Engineer: The target is a DUF6894 domain-containing protein from Bradyrhizobium: MPRYHFKLVDSRRVSDYGLHELIDDTIAQIEAIKLARSLRAERPELSGQNYSISVTTEDGIGICVIPLDDI

The starting antibody Fv, with each chain numbered sequentially, is: VH: QVQLVQSGAEVKKPGASVKVSCKASGYTFTNFFMHWVRQAPGQGLEWMGYIYSFEDKTKYNEKFKGKATMTSDTSASTAYMELSSLRSDDTAVYYCARLNANSLILEYWGQGTTVTVSS VL: DIVMTQSPSTLSASVGDRVTITCKASQSVSYSLAWYQQKPGKAPKLLISDADNLESGVPSRFSGSGSGTEFTLTISSLQPDDFATYFCQQYSRRPYTFGQGTKLEIK

Structure prediction before any mutation:
């Protein structure tokens, strides 16, 4: 199964959420949306600061970008 | 390779409408927001908004609400922007653009579509 | 809206010169600032992200600096390919906004 790297990013800071084995790119995007919604609920201080969940392949190919404020 | 290919130039009269297309390739279309940016002749760039086809969401720069309507056809990997009630000050080059997941900046740009509004 | 103001609006320079373009924001954008190069009839090309991060494939004579409200783009030794218009863009808050541009012309 493909591995995907999940990160919470703004312009300067990166929080690494690790590599995840997932079925495909569509599942990776759904998981990114779930994580973004969870972070909005648990960490309201992140709102309005242009944070995003960035998902890439293990080799760094971009899969999706989910802005926390627009989810 | 990510490519964004836009429809050709348009010449329109005031009061008409125009629909610009942006066909994406080299990535999964539903996975990224598609942004629209305009550039009036000899002027700077203006961010118009974006569309996210996975959830059918749009967000507009307030300046363009009522002027622009962004849609997409997921099966054709194509984003659209329609401009209504055209005026001469809508004359501009209109770009579609996509973020790079690593830099989070608009890195991939279409070639631009020139819309000219004249009587 | 965050207003981005560039200076100068036009800059005349010769091949080999060192040039600096300034971008000022009406309120802090932290490090959320990009620089683009645009040649006539072409789409903008990303040069610098996050104020100082040089994009892959961009020549090392380009550099960015700054944070908060004041930013600079520097070209250490101009080449013929560098004559173009340069824009800054903030992406700290929506609507994302661009500077008015700086046209770099051959002297």
């Amino acid at each position: 199964m493909p591995r995907y790297h999940f990160k919470l990013v703004d312009s300067r800071r990166v929080s690494d959420y690790g590599l995840h084995e997932l079925i495909d790119d569509t599942i990776a995007q759904i998981e990114a949306i779930k994580l973004a919604r969870s972070l909005r609920a648990e960490r309201p201080e992140l709102s309005g600061q242009n944070y995003s969940i960035s998902v890439t392949t293990e080799d760094g190919i971009g899969i999706c970008v989910i802005p926390l404020d627009d989810i | 390779q990510v490519q964004l290919v836009q429809s050709g130039a348009e010449v329109k009269k005031p009061g008409a409408s125009v629909k610009v297309s942006c066909k994406a390739s080299g990535y999964t279309f539903t996975n990224f927001f598609m942004h629209w940016v305009r550039q009036a002749p000899g002027q700077g760039l203006e961010w118009m908004g974006y569309i996210y086809s996975f959830e059918d969401k749009t967000k507009y720069n307030e300046k363009f609400k009522g002027k622009a309507t962004m849609t997409s056809d997921t099966s054709a990997s194509t984003a659209y922007m329609e401009l209504s009630s055209l005026r001469s000050d809508d004359t501009a080059v209109y770009y579609c653009a996509r973020l790079n997941a690593n830099s989070l900046i608009l890195e991939y740009w279409g070639q631009g579509t020139t819309v000219t509004v004249s009587s | 809206d965050i207003v981005m103001t560039q200076s100068p609006s036009t800059l005349s320079a010769s091949v080999g010169d060192r040039v600096t373009i300034t971008c000022k924001a009406s309120q802090s954008v932290s490090y959320s600032l990009a620089w683009y190069q645009q040649k006539p009839g072409k789409a903008p090309k990303l040069l610098i992200s996050d104020a100082d991060n040089l994009e892959s494939g961009v020549p090392s004579r380009f550099s960015g600096s700054g944070s908060g409200t004041e930013f600079t783009l520097t070209i250490s030794s101009l080449q013929p390919d560098d004559f173009a218009t340069y824009f800054c863009q903030q992406y700290s808050r929506r609507p994302y906004t661009f500077g008015q541009g700086t046209k770099l012309e051959i002297k």

Analyst: All structures here, and all verdicts on whether binding rises, falls or holds, are computed rather than measured.

Engineer: The first trial is H:Lys57Thr/L:Tyr31Trp, with H: and L: marking the binder's heavy and light chains and target residues unprefixed. H:Lys57 hydrogen-bonds to the Ile71 backbone near the like-charged Arg37, and L:Tyr31 rests against Arg12. Is binding preserved?

Analyst: No, it's predicted to be reduced, and the variant has no reliable placement on the target. Any relief of charge repulsion may be outweighed by losing the hydrogen bond or fitting a larger ring beside Arg12. The start remains the reference, our best design so far.

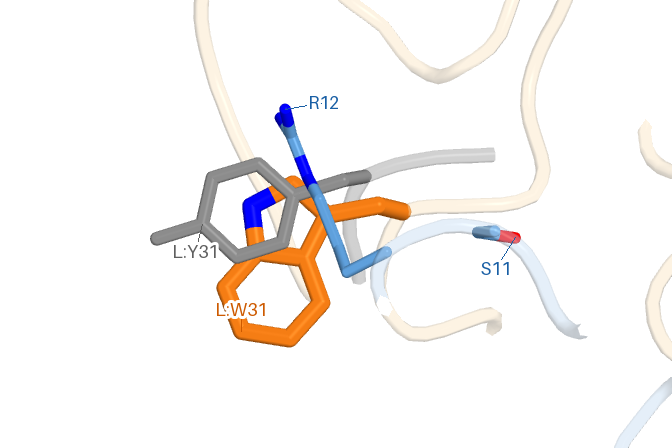
L:Tyr31Trp is shown with the old side chain gray, the new one orange, and the target's Ser11 and Arg12 blue. These views use one predicted model apiece and draw its polar contacts as dashes; a bond that most other predictions lack is treated as absent in the text.

Engineer: H:Phe33 lies against Pro67, and L:Asp52 forms a salt bridge with Arg12. Is H:Phe33Val/L:Asp52Trp worth pursuing?

Analyst: No, it's predicted to bind far worse, with no dependable pose. Valine has less reach and tryptophan cannot pair charges, so either could be responsible.

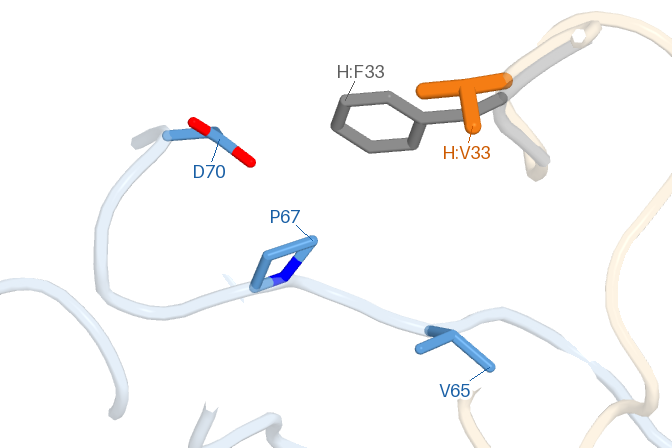
H:Phe33Val is overlaid on the reference pose near Val65, Pro67 and Asp70.

Engineer: H:Asn31 touches Gln29 and hydrogen-bonds to the Ile63 backbone. Is H:Asn31Leu/L:Tyr31Gly, which also changes the tyrosine against Arg12, likely to be harmful?

Analyst: Yes, it's predicted to be very harmful, and the binding geometry is uncertain. Leucine's side chain cannot hydrogen-bond and glycine leaves nothing to cover Arg12, but this trial cannot separate those effects.

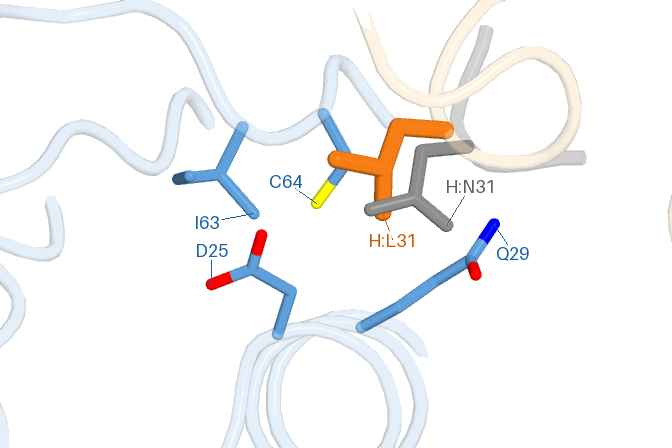
H:Asn31Leu is overlaid on the reference pose near Asp25, Gln29, Ile63 and Cys64.

Engineer: H:Tyr50 leans on Asp70 and hydrogen-bonds to it. Is binding preserved in H:Tyr50Arg?

Analyst: No, predicted binding falls sharply, without a convincing pose. Arginine looks suited to an aspartate, but L:Arg94 already pairs with Asp70, so another long, positive side chain may crowd the site.

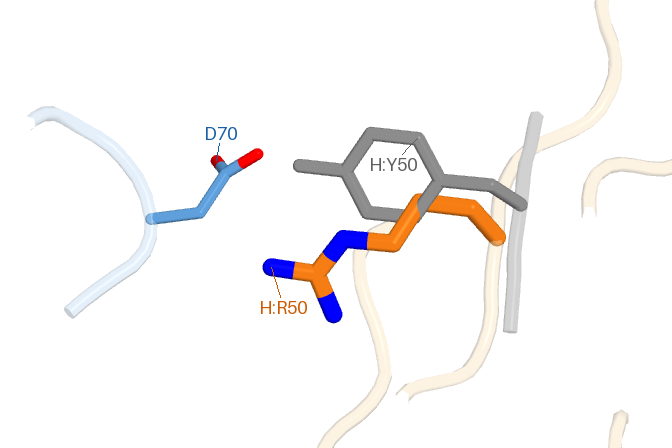
H:Tyr50Arg is shown beside Asp70.

Engineer: H:Asp56, in CDR-H2, has no steady target contact. Is H:Asp56Gly worth pursuing?

Analyst: No, it's expected to bind far worse, and its placement is unresolved. Contacts don't explain this. Glycine's flexibility might loosen a loop that carries several interface residues.

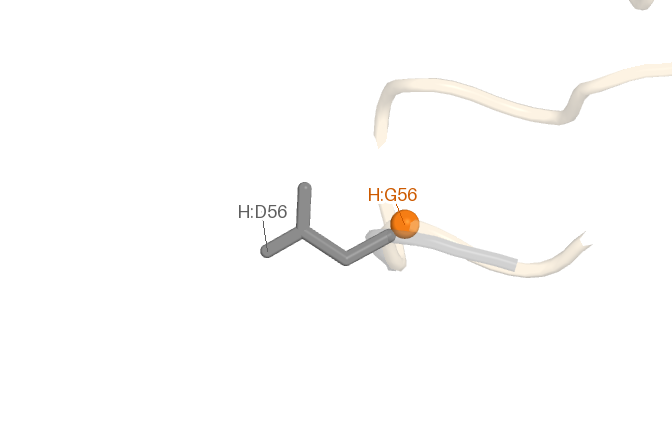
H:Asp56Gly is shown with no target residue near enough to draw.

Engineer: H:Phe32 covers Gly62, Ile63 and Cys64, while H:Lys57 bonds to the Ile71 backbone. Is H:Phe32Tyr/H:Lys57Tyr likely to be harmful?

Analyst: Yes, a large loss is predicted, with no trustworthy pose. The added hydroxyl at H:32 or the ring at H:57 may fit poorly.

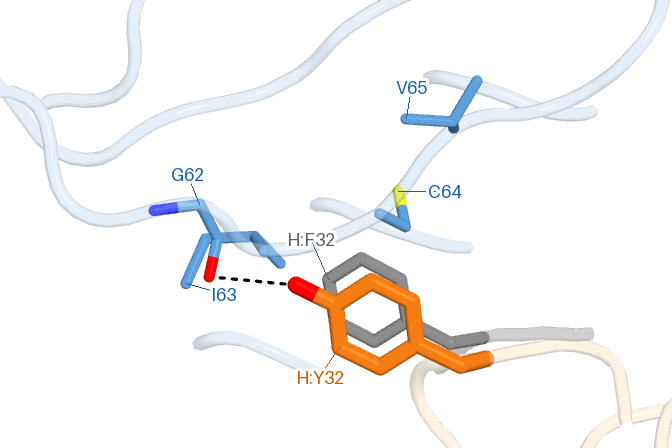
H:Phe32Tyr is shown with Gly62, Ile63, Cys64 and Val65.

Engineer: H:Phe54 sits against Gln29, Ile30 and Ile33 on a target helix, and L:Arg93 hydrogen-bonds to the Gly48 backbone. Does H:Phe54His/L:Arg93Tyr preserve binding?

Analyst: No, computed binding is greatly reduced, and the arrangement is uncertain. Polar histidine probably suits the isoleucines less well, though losing the arginine's bond could also matter.

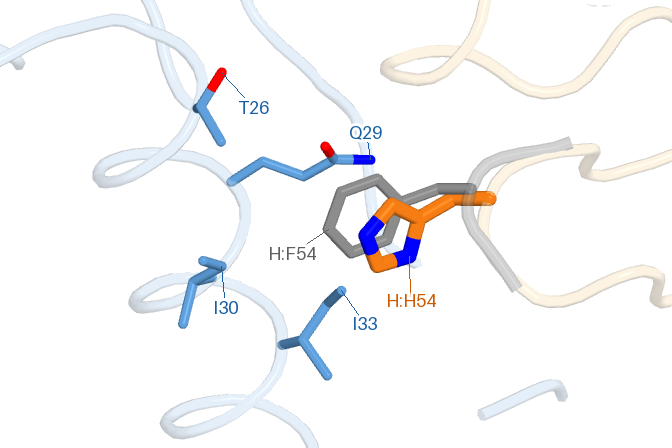
H:Phe54His is shown with Thr26, Gln29, Ile30 and Ile33.

Engineer: H:Leu104, in CDR-H3, contacts Val9 and Val65 on the target's strands, and H:Asn31 still meets Gln29 and Ile63. Is H:Asn31Leu/H:Leu104Gln worth pursuing?

Analyst: Yes, it's predicted to bind better and becomes the reference. H:Gln104 hydrogen-bonds to Asn50 and the backbones of Asn50 and Tyr51, while lying against Ser52 and Pro67. H:Leu31 contacts Asp25 and Gln29, and H:Phe33 now reaches Asp70. Glutamine's amide plausibly satisfies polar groups that leucine cannot, though neither mutation is isolated. The earlier loss with H:Asn31Leu may therefore reflect its partner, L:Tyr31Gly.

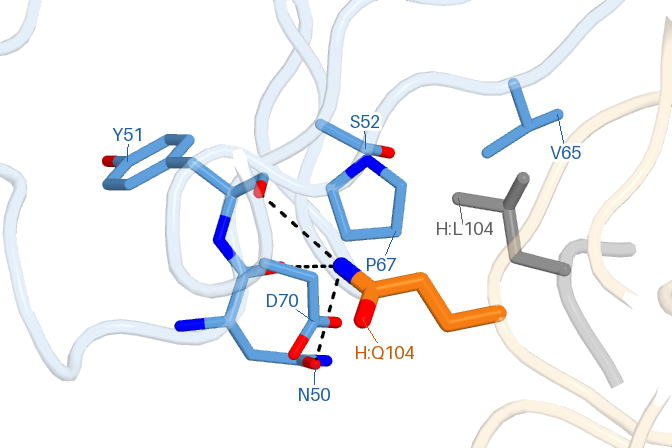
H:Leu104Gln is shown near Asn50, Tyr51, Ser52, Val65 and Pro67, with the old binder overlaid on the new pose.

Engineer: H:Asn100 only grazes Val65, as L:Ser92 does Asn50. Is H:Asn100Ser/L:Ser92Phe likely to be harmful?

Analyst: No, it's predicted to be beneficial, and both mutations join the reference. L:Phe92 lies against Gln49 and Asn50, while H:Ser100 remains marginal. H:Tyr52 gains contact with Ile71, and H:Phe32 loses Cys64. The new ring may help by covering more of the target loop, but the serine could contribute too.

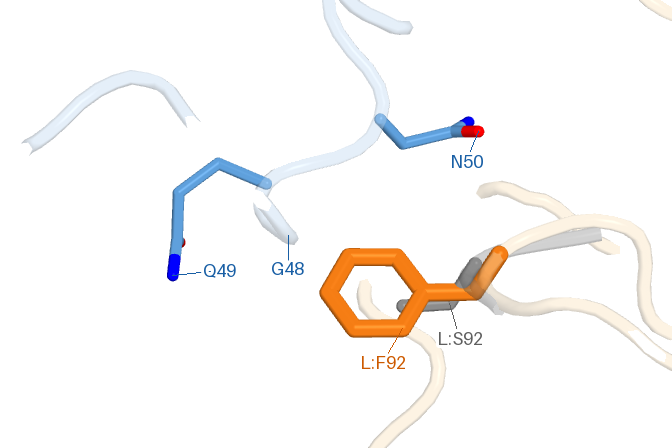
L:Ser92Phe is shown with Gly48, Gln49 and Asn50.

Engineer: H:Lys59 brushes Asp70, and L:Arg93 bonds to the Gly48 backbone. Is binding preserved in H:Lys59Asn/L:Arg93Lys?

Analyst: No, it's predicted to be much reduced, with no reliable pose. Lysine may not reproduce arginine's bonding geometry, or removing a positive charge near Asp70 may be costly.

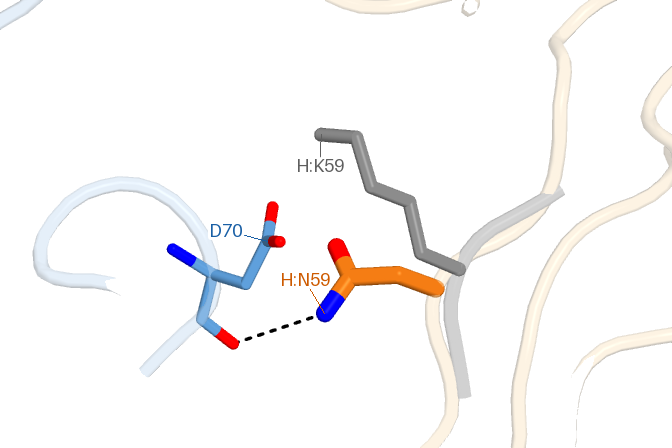
H:Lys59Asn is shown beside Asp70.

Engineer: H:Tyr50 contacts Asp70, bonding to both its side chain and backbone, and L:Asp50 touches and hydrogen-bonds to Ser11. Is H:Tyr50Gln/L:Asp50Gly worth pursuing?

Analyst: Not for binding; the prediction is about unchanged, so the reference stays. H:Gln50 keeps a hydrogen bond to Asp70, L:Gly50 only skims Ser11 and Arg12, and H:Lys59 gains a bond to the Asp69 backbone. The retained and added bonds may offset the losses.

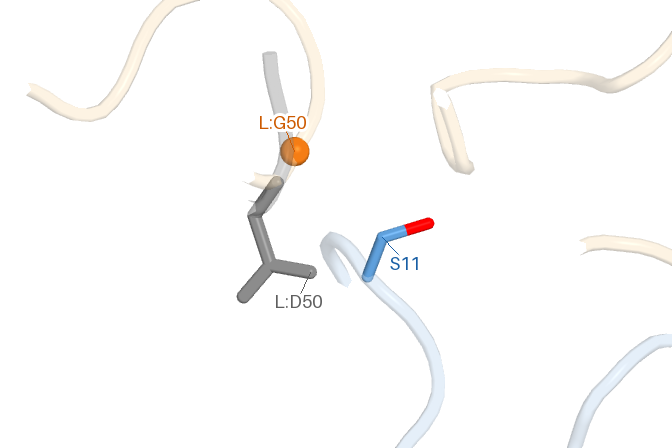
L:Asp50Gly is shown beside Ser11.

Engineer: H:Leu99 makes only glancing contact with Val65 and Pro67. Is H:Leu99Pro likely to be harmful?

Analyst: Yes, it's expected to be very harmful. Proline has no steady target contact. Although L:Tyr96 gains a bond to Asp70, H:Phe33 loses its contact there, and the backbone bonds from H:Tyr50 to Asp70 and H:Gln104 to Asn50 disappear. Proline may distort the base of CDR-H3 and shift its neighbors.

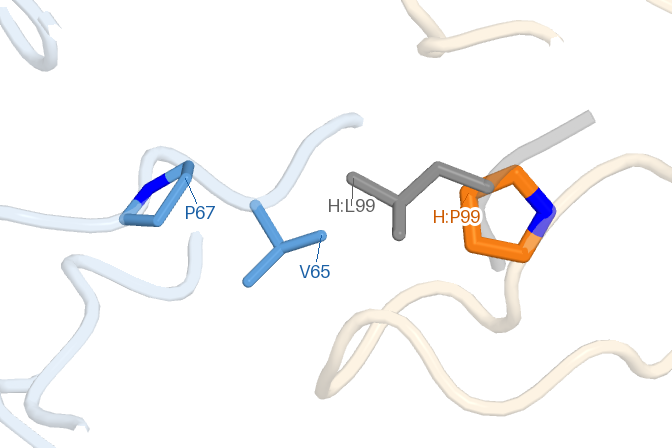
H:Leu99Pro is shown with Val65 and Pro67.

Engineer: H:Tyr52 hydrogen-bonds to Gln29 and nestles against Ile33 and Ile71. Is binding preserved in H:Tyr52Ile?

Analyst: No, modelled binding is reduced. Isoleucine merely brushes Asp70, although the H:Leu31 backbone gains a bond to Gln29. The site probably favors tyrosine's combination of a broad ring and a polar tip.

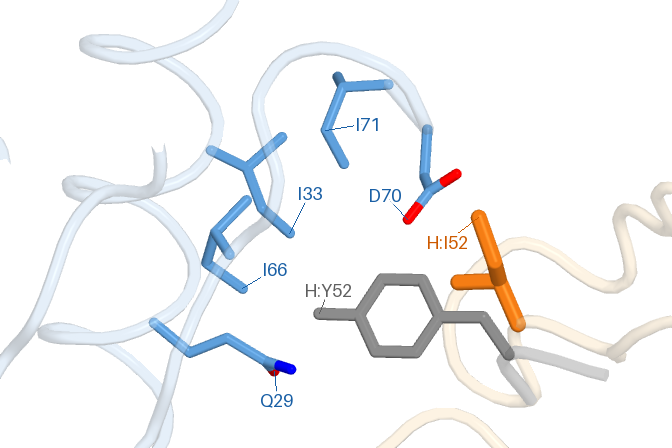
H:Tyr52Ile is shown with Gln29, Ile33, Asp70 and Ile71.

Engineer: Returning to H:Leu99, at the edge of Val65 and Pro67, is H:Leu99Val worth pursuing?

Analyst: No, it's predicted to bind far worse. Valine still grazes Val65, but H:Phe33, H:Tyr50 and H:Gln104 lose the same contacts as with proline. That suggests leucine's shape supports the surrounding interface, and hydrophobicity alone is insufficient.

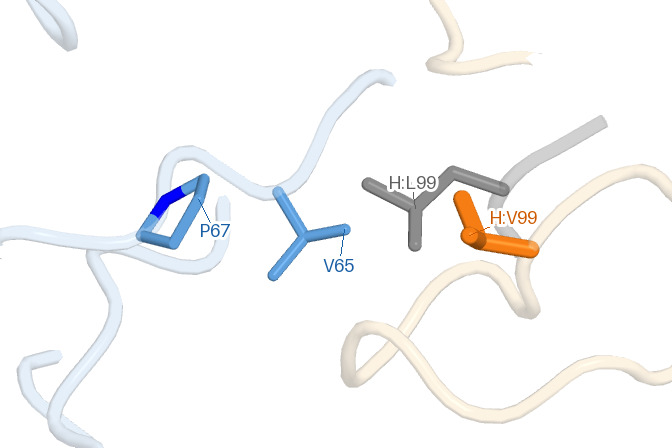
H:Leu99Val is shown with Val65 and Pro67.

Engineer: H:Tyr52 engages Gln29, Ile33 and Ile71, while H:Ser103 scarcely reaches Val65. Is H:Tyr52Asp/H:Ser103Leu likely to be harmful?

Analyst: Yes, the predicted loss is large, and no clear pose emerges. Aspartate removes the ring and would put a charge beside isoleucines, though added bulk at H:103 may also hurt.

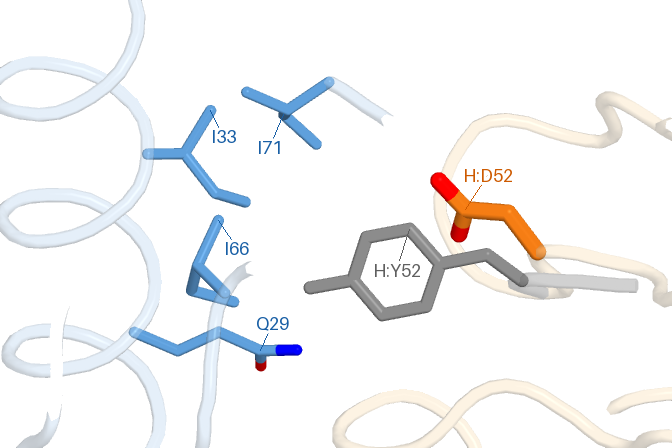
H:Tyr52Asp is overlaid on the reference pose near Gln29, Ile33, Ile66 and Ile71.

Engineer: In the current reference, H:Phe32 only lightly touches Ile63. Is binding preserved in H:Phe32His?

Analyst: Preserved and improved, by prediction, so this becomes the reference. Histidine hydrogen-bonds to the Ile63 backbone, while H:Tyr52 loses contact with Ile71. A compact ring with nitrogen atoms probably suits this strand because it can bond to backbone groups that phenylalanine can only cover.

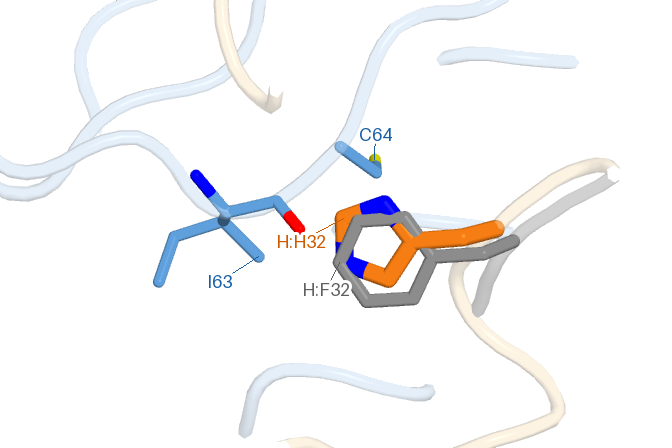
H:Phe32His is shown with Ile63 and Cys64.

Engineer: H:Lys57 now lies along Asp70 and bonds to its backbone. Is H:Lys57Leu worth pursuing?

Analyst: Not for binding; it's predicted to be about the same and isn't carried forward. Leucine only skims Asp70 and Ile71, suggesting the lysine's bond adds little net benefit here.

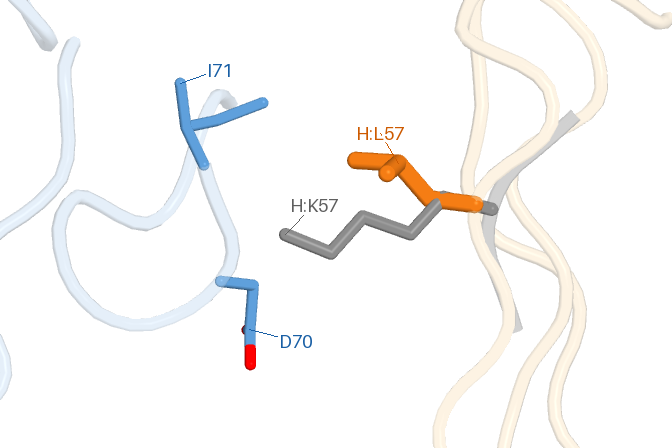
H:Lys57Leu is shown with Asp70 and Ile71.

Engineer: Which design is best overall?

Analyst: The one carrying H:Asn31Leu/H:Phe32His/H:Asn100Ser/H:Leu104Gln/L:Ser92Phe. It has a confidently modelled interface and is predicted to bind far better than the start: VH: QVQLVQSGAEVKKPGASVKVSCKASGYTFTLHFMHWVRQAPGQGLEWMGYIYSFEDKTKYNEKFKGKATMTSDTSASTAYMELSSLRSDDTAVYYCARLSANSQILEYWGQGTTVTVSS VL: DIVMTQSPSTLSASVGDRVTITCKASQSVSYSLAWYQQKPGKAPKLLISDADNLESGVPSRFSGSGSGTEFTLTISSLQPDDFATYFCQQYFRRPYTFGQGTKLEIK

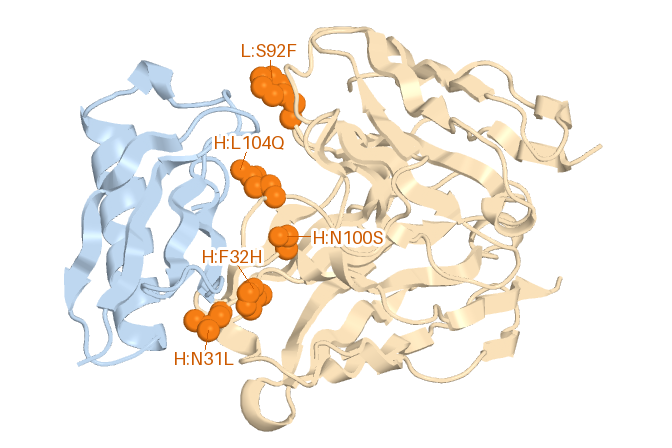
The whole final complex has the target pale blue, the binder pale orange, and side chains that differ from the start as orange spheres.

Engineer: What does this target want from a binder?

Analyst: The predictions favor hydrogen-bond partners for its exposed backbone: histidine at H:32 for Ile63, and glutamine at H:104 for Asn50 and Tyr51. Along the helix they favor leucine at H:31, tyrosine at H:52 and phenylalanine at H:54, with further rings at H:33 over Pro67 and L:92 over Gln49 and Asn50. Of the retained mutations, only the histidine's benefit is shown on its own.

The favored design also matches the target's charges, pairing H:Glu55 with Arg37, L:Asp52 with Arg12 and L:Arg94 with Asp70. It keeps L:Tyr31 against Arg12 and a neutral hydrogen-bonding residue at H:50. There appears to be some latitude at L:50 and for leucine at H:57.

The predictions disfavor arginine at H:50 and removing the ring at H:52, and both paired trials that replace L:Arg93 fare badly. They also favor keeping H:Asp56 and H:Leu99, which hardly meet the target but may hold the contacting loops in shape.